Changing a minibinder against a Nitrososphaerota nucleotide-binding protein

The target is a nucleotide-binding protein from Nitrososphaerota, or possibly one domain of it. Its sequence is: MATREDFSRAAESGKVLAARCPKCSALHLAMTRFCPACGSRGLVAEEVEGRGTVATYTIITVAPEGFEGHTPYAWVVMAIDGTPLRVSGFMAGVASPADLPVGTRVRVAGHDERGVLIERS

The binder has 65 residues and begins as: SRERRRRILEEIIREFARGLKETQPSDPEDVEIAAEEFIEWLADIYGLDEEEYEFAMRLWRRLMQ

Computed backbone of the complex, before any changes:
């Protein structure tokens, strides 16, 4: 089973760590022991390219304590090209709804204390 | 305090929900993913207990109706 550290390492290389079911070939982000689609065991780690499009986002202007210095920024859900996968992360420099239309090309650019970092492609 | 943390959560979640409503129409499943993962992130940062997590989720759902 892949660890949180493994996921972070993939993100630092611009990739997303996934798990592929050897039986039904379904692809998942979750580090699960069993395939959610068919119940098979032995899921195989697979890195996919962290490129895709904005599926949805919101702009964070009121942040938790300790994270105010980054505001404004976006919480982004990106759809990963060629897969059914979604990855959530943070994008700097987004101050208004017009700055990041749904469908904008984006990529995984790394990882920090908040989580996955996402940038425009 | 617990009361202070609830007020902070409410402010953050109201602004989060407002922002999502202003987003171009998007798949409701993606909106739900965004909210669930965001509230889980808040839970990790603040060390929310089960009651506080449920409060946040109930508030989110009410705001999006």
């Amino acid at each position: 089973m892949a660890t949180r550290e493994d996921f972070s390492r993939a993100a630092e290389s611009g990739k997303v760590l996934a798990a592929r079911c050897p039986k039904c070939s379904a692809l998942h982000l979750a580090m699960t022991r069993f395939c959610p689609a068919c119940g098979s065991r032995g899921l195989v780690a697979e890195e996919v390219e962290g490129r895709g499009t904005v599926a949805t986002y919101t702009i964070i202007t009121v942040a938790p304590e300790g994270f105010e210095g980054h505001t404004p920024y976006a919480w982004v859900v990106m759809a990963i090209d060629g897969t059914p996968l979604r990855v959530s992360g943070f994008m700097a420099g987004v101050a208004s709804p017009a700055d990041l239309p749904v469908g904008t090309r984006v990529r995984v650019a790394g990882h920090d204390e908040r989580g996955v970092l996402i940038e425009r492609s | 305090s617990r009361e202070r943390r609830r007020r902070i959560l409410e402010e953050i979640i109201r602004e989060f929900a407002r922002g999502l409503k202003e987003t171009q129409p998007s798949d409701p499943e993606d909106v739900e993913i965004a909210a669930e993962e965001f509230i889980e992130w808040l839970a990790d940062i603040y060390g929310l207990d089960e009651e506080e997590y449920e409060f946040a989720m109930r508030l989110w759902r009410r705001l999006m109706q």

The target's site includes a strand running from Ala55 to Ile60, the following loop through Phe67, and strands bearing Trp75, Arg86 and Ser88. The binder meets it with helix 1, helix 2 and the loop between them. All structures and binding effects here come from computation, and none has been measured.

Each step alters the binder and is compared with the parent sequence, meaning the best design up to that point.

1. Q: Phe16 in helix 1 rests on target Thr58 and Trp75. Glu37 in helix 2 lies against target Trp75 and hydrogen-bonds to target Ser88. Does predicted binding get worse or better with Phe16→Gln and Glu37→Ile?

A: Worse, most likely, so the parent stays. Gln16 hydrogen-bonds to target Thr58 but leaves Trp75, while Ile37 keeps its packing and cannot bond to Ser88. Either lost aromatic contact or the lost hydrogen bond could be responsible.

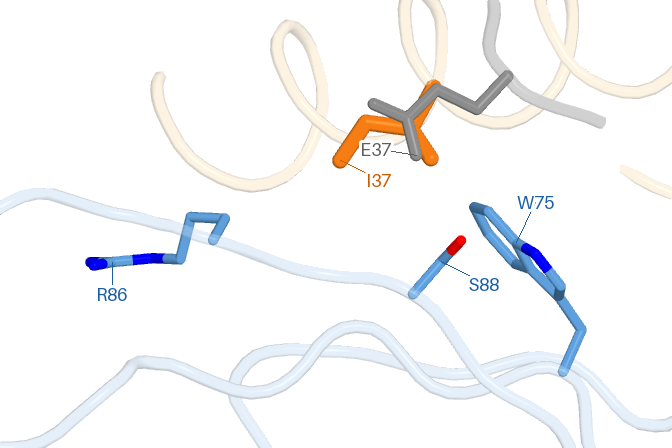
Glu37→Ile beside target Trp75, Arg86 and Ser88, with the old side chain gray, the new one orange and target residues blue. In every panel, a dashed line is a polar contact in that particular model; the text follows the consensus of the predictions, so the two can differ.

2. Q: In helix 2, Ala34 makes a backbone hydrogen bond to target Trp75, and Leu42 sits against target Pro64. If I introduce Ala34→Ser and Leu42→Asp, does predicted binding go down?

A: Yes, it drops sharply, and both changes are discarded. The variant cannot be placed on the target reliably. Burying a charge against a nonpolar proline ring is a plausible cause, although the serine may contribute.

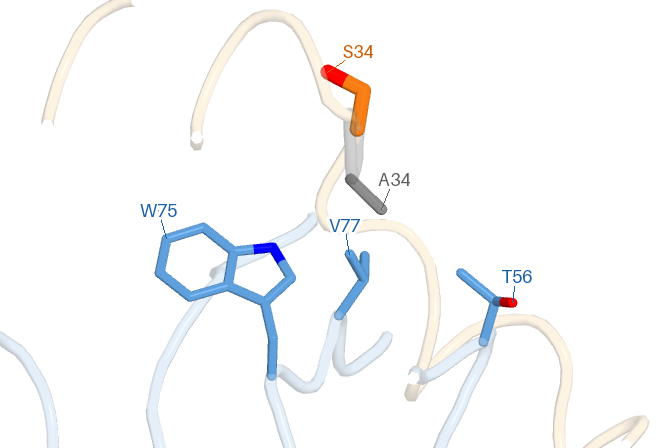
Ala34→Ser, laid onto the parent's pose, with target Thr56, Trp75 and Val77.

3. Q: Gln24 in the binder's loop has no lasting target contact, while Ile45 in helix 2 touches target Pro64 and Phe67. Is complex formation predicted to be favoured or disfavoured by Gln24→Pro and Ile45→Val?

A: Disfavoured, and the parent stands. Val45 keeps the same partners and Pro24 finds none, but the binder's Thr23 and Ser26 lose their hydrogen bonds to the target strand. Proline restricts the backbone and may distort this loop, though the smaller valine could also matter.

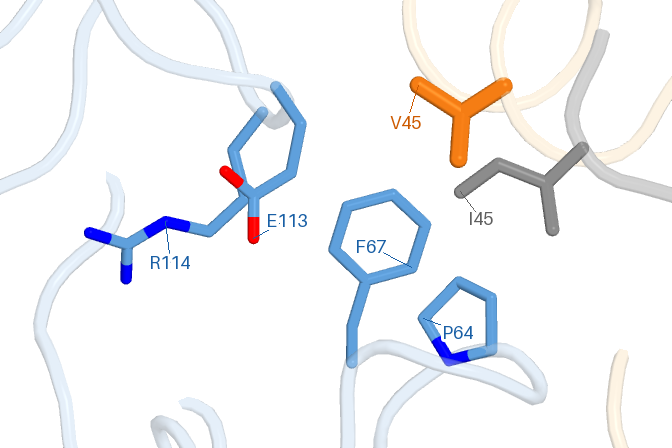
Ile45→Val with target Pro64, Phe67, Glu113 and Arg114.

4. Q: Loop residue Thr23 leans on target Tyr57 and hydrogen-bonds to its backbone, and Leu42 touches target Pro64. Do Thr23→Ile and Leu42→Phe make the modelled association less stable?

A: Yes, it becomes less stable, so neither is kept. Ile23 touches target Tyr57 and Pro97 but has no hydroxyl for the hydrogen bond. Phe42 stays on target Pro64 while the binder's Ile45 leaves it. Lost bonding and crowding are both possible explanations.

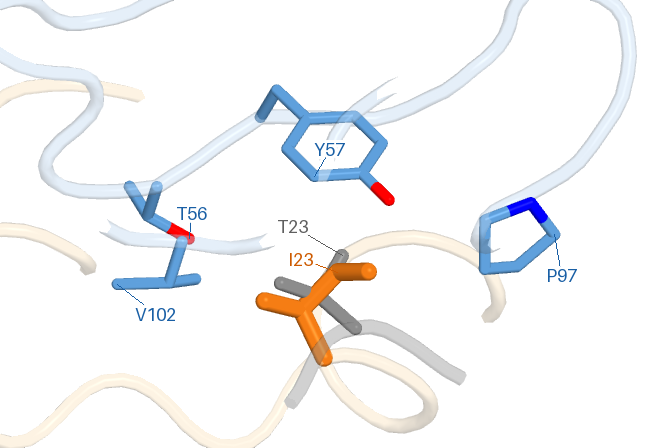
Thr23→Ile with target Thr56, Tyr57, Pro97 and Val102.

5. Q: Glu37 contacts target Trp75 and hydrogen-bonds to target Ser88. Is the Glu37→Arg variant predicted to strengthen or weaken binding?

A: It is predicted to strengthen it greatly, and becomes the parent sequence. Arg37 still lies against target Trp75 and Ser88, but now hydrogen-bonds to the backbone of target Arg86. Its length and donor groups probably let it reach a backbone carbonyl, which neither glutamate nor isoleucine can satisfy.

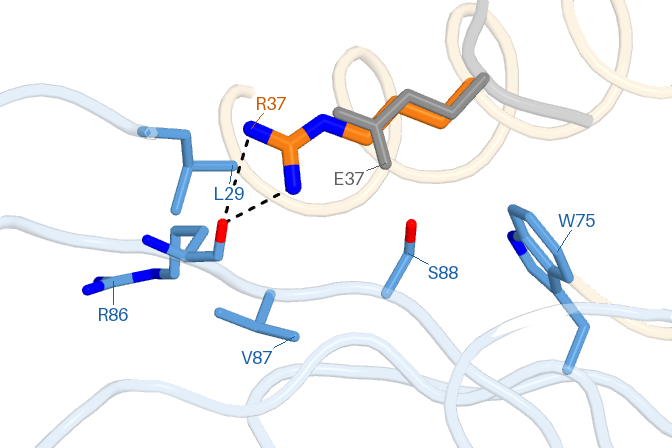
Glu37→Arg with target Leu29, Trp75, Arg86, Val87 and Ser88.

6. Q: Glu15 in helix 1 rests on target Val62, and loop residue Pro25 only grazes target Val102. Does predicted binding get worse or better with Glu15→Asp and Pro25→Gly?

A: Better, most likely, and both changes join the parent. Asp15 nestles against target Thr61 and Val62, hydrogen-bonding to their backbone and to the threonine side chain. Gly25 remains peripheral. The shorter acid may fit this target loop more readily, or glycine may relax the binder's loop; this step cannot separate them.

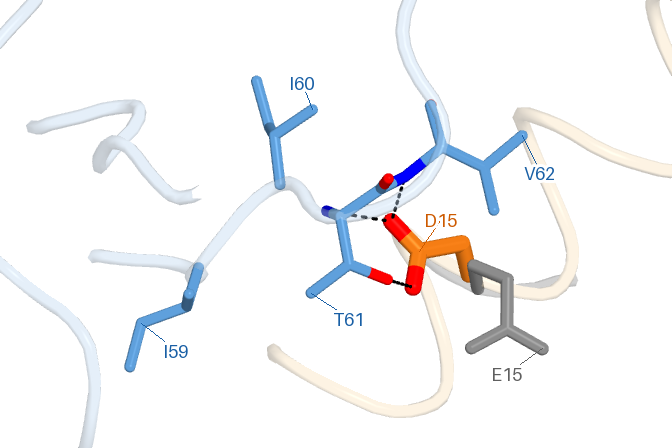
Glu15→Asp with target Ile59, Ile60, Thr61 and Val62.

7. Q: Ile12 in helix 1 packs against target Ala63 and Pro64, and loop residue Ser26 hydrogen-bonds to target Thr56. If I introduce Ile12→Thr and Ser26→Asp, does predicted binding go down?

A: Yes, it falls steeply, and the parent is retained. Thr12 loses that packing and merely brushes target Val62, while Asp26 preserves the hydrogen bond. Lost nonpolar contact is the visible suspect, but the added charge may also carry a cost.

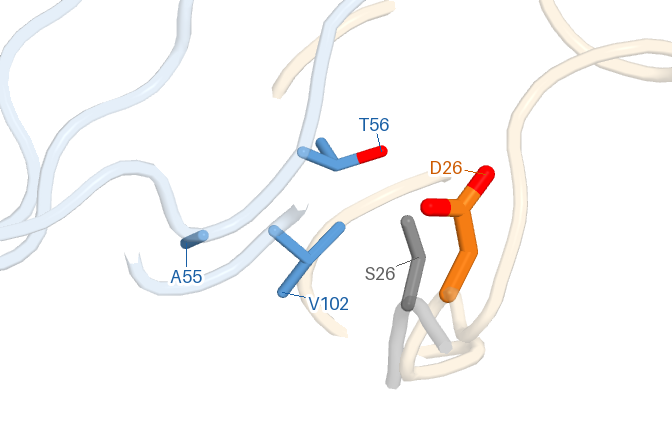
Ser26→Asp with target Ala55, Thr56 and Val102.

8. Q: Gln24 just skims target Val102, while Phe38 in helix 2 lies against target Ile60 and Trp75. Is complex formation predicted to be favoured or disfavoured by Gln24→Ala and Phe38→Ala?

A: Strongly disfavoured, so both are dropped. Ala24 is as marginal as the glutamine, and Ala38 touches target Trp75 but no longer reaches Ile60. Removing the ring probably leaves a gap in the hydrophobic interface, though that change is not tested alone.

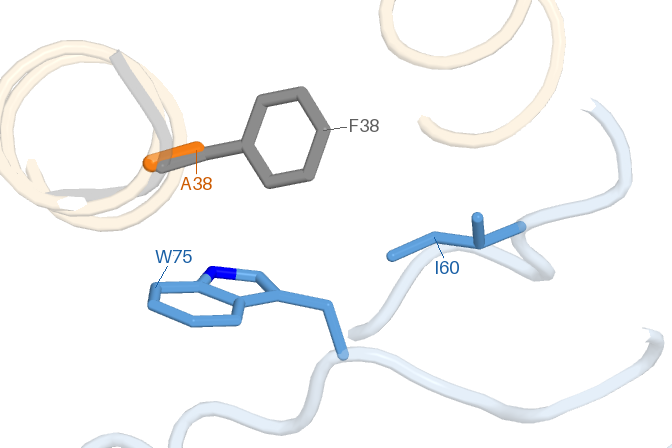
Phe38→Ala with target Ile60 and Trp75.

9. Q: Phe16 touches target Thr58 and Trp75 and makes a backbone hydrogen bond to Thr58. Does Phe16→Met make the modelled association less stable?

A: No, stability is about the same, and the parent keeps Phe16. Met16 retains the backbone bond and shifts its packing to target Ile60. One nonpolar contact seems to substitute for another, so a ring is apparently not essential here.

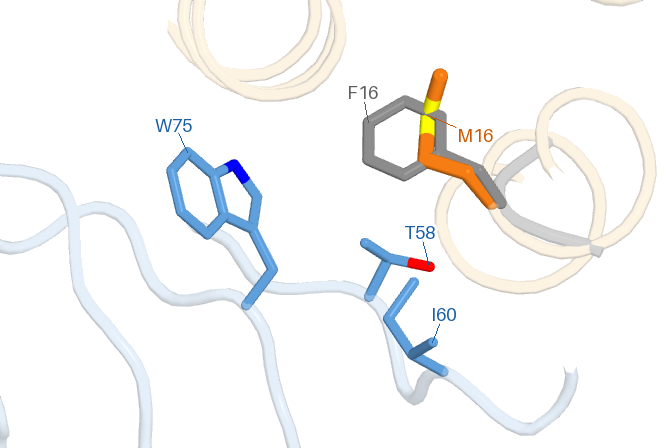
Phe16→Met with target Thr58, Ile60 and Trp75.

10. Q: Arg4 in helix 1 forms a salt bridge with target Glu65. Asp30 in helix 2 forms one with target Arg86 and touches target Ala55 and Thr56. Are Arg4→Ala and Asp30→Asn predicted to strengthen or weaken binding?

A: They are predicted to weaken it greatly, and neither carries forward. Ala4 has no persistent contact, and Asn30 keeps its neighbours but offers target Arg86 only a neutral hydrogen bond. Losing the charge pairs is the likely cause, with each one's share unknown.

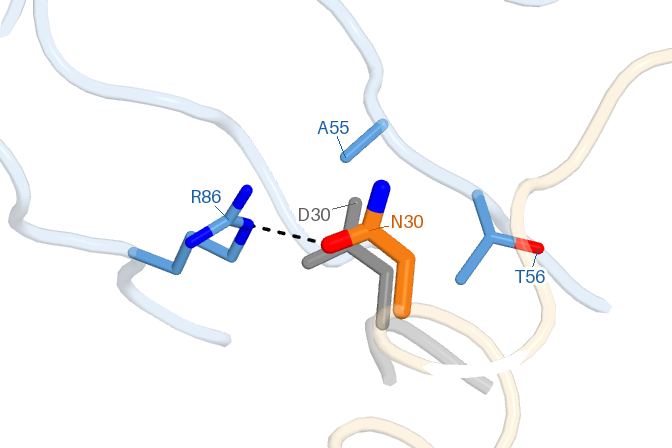
Asp30→Asn with target Ala55, Thr56 and Arg86.

11. Q: Glu11 in helix 1 hardly reaches target Val62, and Leu42 rests on target Pro64. Does predicted binding get worse or better with Glu11→Lys and Leu42→Phe?

A: Worse, most likely, so the parent stays. Both new residues keep the old contacts, but the binder's Trp41 leaves target Phe67 and its Tyr46 loses a hydrogen bond to the backbone of target Glu65. The bulkier ring may disturb this part of helix 2.

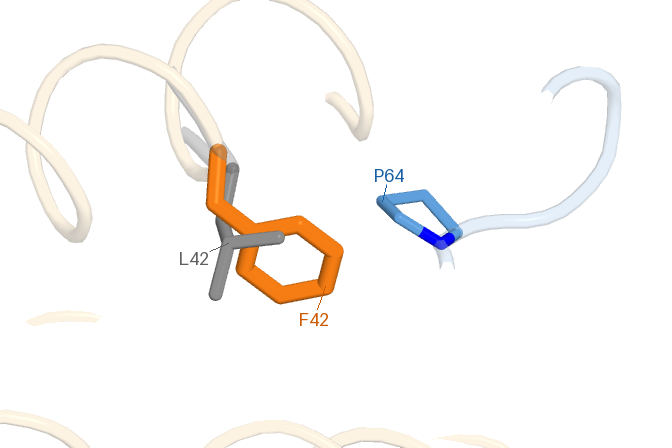
Leu42→Phe with target Pro64.

12. Q: Glu11 makes only glancing contact with target Val62. If I introduce Glu11→Lys alone, does predicted binding go down?

A: No, it holds steady, and the parent is unchanged. Lys11 is equally peripheral, which probably explains why reversing the charge matters so little. This points to Leu42→Phe as the harmful change in step 11.

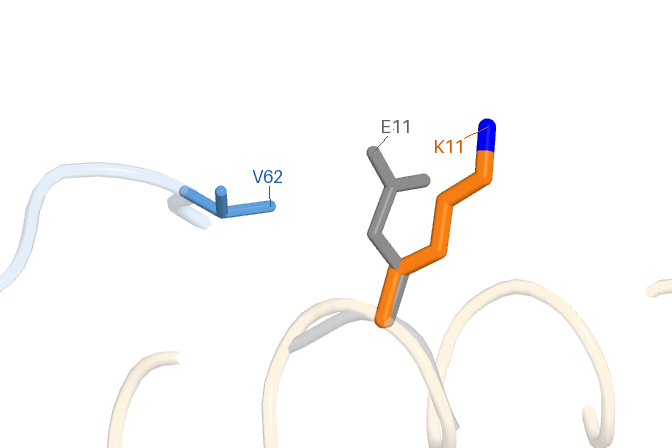
Glu11→Lys with target Val62.

13. Q: Phe16 touches target Thr58 and Trp75. Trp41 in helix 2 contacts target Pro64, Phe67, Phe90 and Arg114, hydrogen-bonding to the backbone of the last. Is complex formation predicted to be favoured or disfavoured by Phe16→Met and Trp41→Met?

A: Favoured, and the pair enters the parent sequence. Met16 moves onto target Ile60, and Met41 settles against target Phe67 and Trp75. Since Met16 alone is neutral in step 9, the gain appears to need Met41, alone or in partnership. Its contacts are fewer, so they do not explain the gain; a flexible chain may simply fit better.

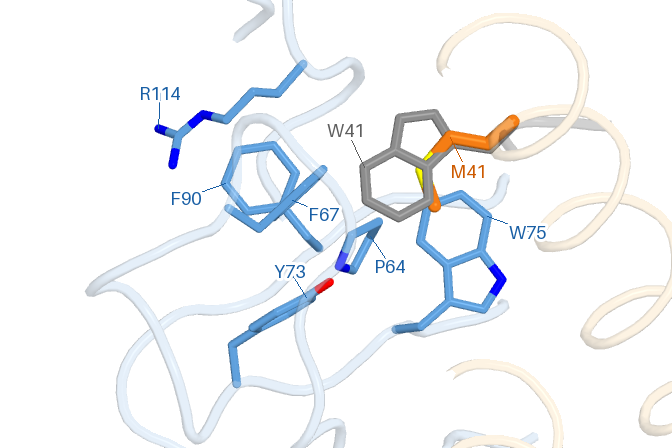
Trp41→Met with target Pro64, Phe67, Tyr73, Trp75, Phe90 and Arg114.

14. Q: Asp15 hydrogen-bonds to target Thr61 and Val62, and Phe38 sits against target Ile60 and Trp75. Do Asp15→Asn and Phe38→Tyr make the modelled association less stable?

A: No, stability is about the same, and the parent stands. Asn15 preserves the hydrogen bonds, suggesting that charge is dispensable there. Tyr38 keeps the packing and adds a hydrogen bond to target Tyr73, while the binder's Arg18 loses one to the backbone of target Ile59. Small effects could be cancelling.

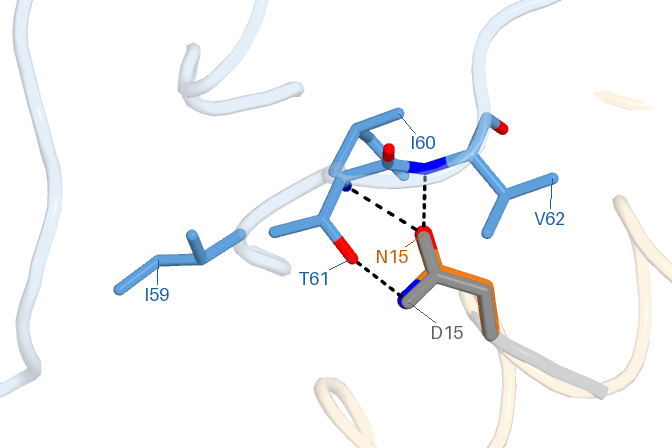
Asp15→Asn with target Ile59, Ile60, Thr61 and Val62.

15. Q: Asp15 bonds to target Thr61 and Val62, while Met16 touches target Ile60 and makes a backbone hydrogen bond to target Thr58. Are Asp15→Glu and Met16→Ile predicted to strengthen or weaken binding?

A: They are predicted to weaken it greatly, and are discarded. Glu15 keeps the hydrogen bonds, but Ile16 touches only target Thr58 and loses its backbone bond. The binder's Arg18 and Leu20 also lose bonds to that strand. The longer acid, the branched isoleucine or both may shift helix 1.

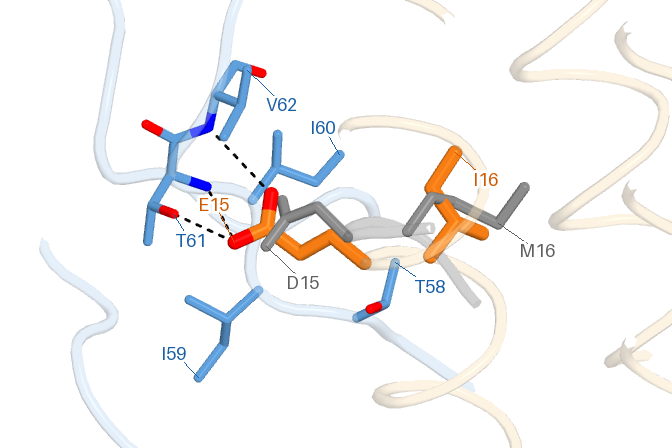
Asp15→Glu and Met16→Ile with target Thr58, Ile59, Ile60, Thr61 and Val62.

16. Q: Arg37 hydrogen-bonds to the backbone of target Arg86 and touches target Ser88, while Met41 lies against target Phe67 and Trp75. Does predicted binding get worse or better with Arg37→Glu and Met41→Phe?

A: Worse, most likely, so the parent stays. Glu37 trades the backbone bond for one to target Ser88. Phe41 contacts target Phe67, Phe90 and Arg114 but leaves Trp75. Step 5 suggests that losing the arginine is costly, leaving the phenylalanine's own effect uncertain.

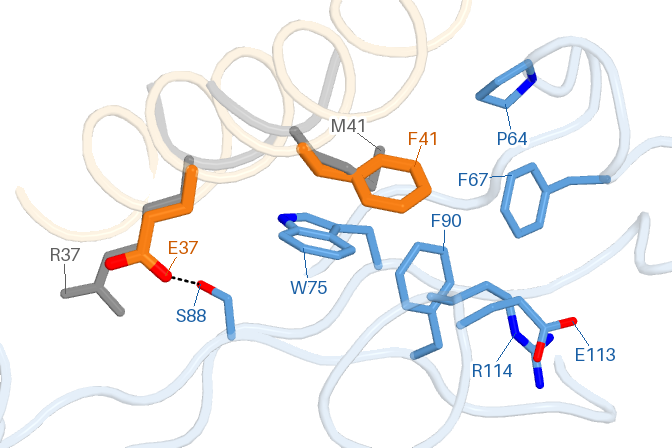
Met41→Phe and Arg37→Glu with target Pro64, Phe67, Trp75, Ser88, Phe90, Glu113 and Arg114.

17. Q: Asp30 touches target Ala55 and Thr56 and forms a salt bridge with target Arg86, while Ile45 now rests on target Glu65. If I introduce Asp30→Thr and Ile45→Leu, does predicted binding go down?

A: Yes, it drops, and neither is kept. Thr30 gains contact with target Val77 but only hydrogen-bonds to Arg86, and Leu45 moves to target Phe67. As in step 10, losing the salt bridge may be costly, though another change again accompanies it.

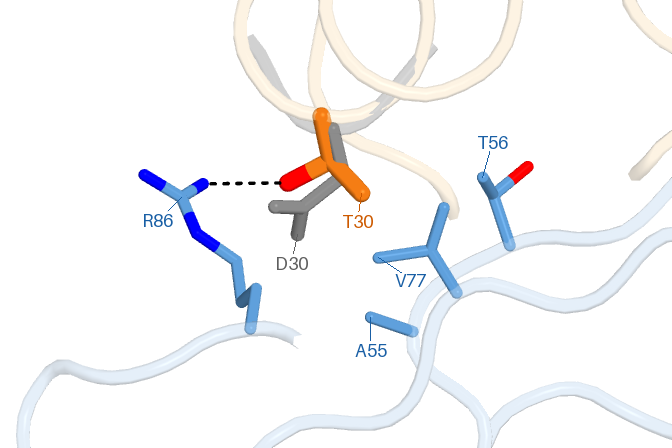
Asp30→Thr with target Ala55, Thr56, Val77 and Arg86.

The best design overall comes from step 13 and carries Glu15→Asp, Phe16→Met, Pro25→Gly, Glu37→Arg and Trp41→Met. Its interface is modelled with confidence, and it is predicted to bind far better than the starting design. Its sequence is: SRERRRRILEEIIRDMARGLKETQGSDPEDVEIAAERFIEMLADIYGLDEEEYEFAMRLWRRLMQ

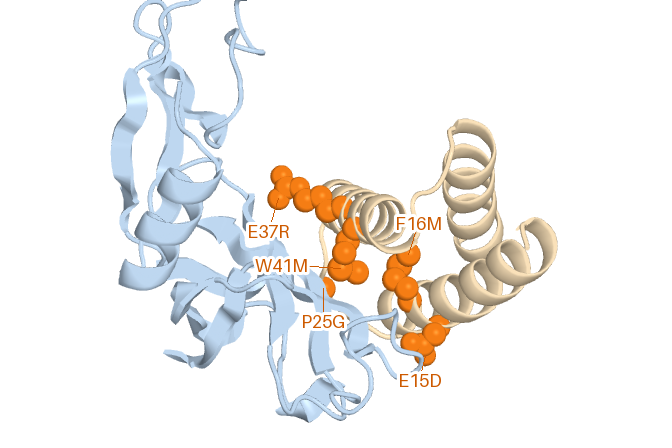
The whole final complex, with the target pale blue, the binder pale orange and side chains that differ from the start as orange spheres.

What does this target want from a binder? The predictions most clearly favour arginine at binder position 37, reaching the backbone of target Arg86. They also favour an acid at 30 to pair with that target residue's side chain, and a short polar residue, Asp or Asn, at 15 beside target Thr61 and Val62. The binder's Thr23 and Ser26 supply hydroxyls to the target strand, while its Met16 and Leu20 add backbone hydrogen bonds.

The nonpolar contacts appear to need a close fit. The predictions favour an aromatic ring at binder position 38 against target Ile60 and Trp75, methionine at 41 together with methionine at 16, and the binder's Ile12 and Leu42 against target Pro64. Binder position 11 tolerates either charge.

Changes to avoid, on these predictions, include aspartate or phenylalanine at binder position 42, a smaller residue at 12 or 38, proline at 24, isoleucine at 16, and removal of the salt bridges. Most of these warnings come from paired changes, so they are less certain than the preference for Arg37.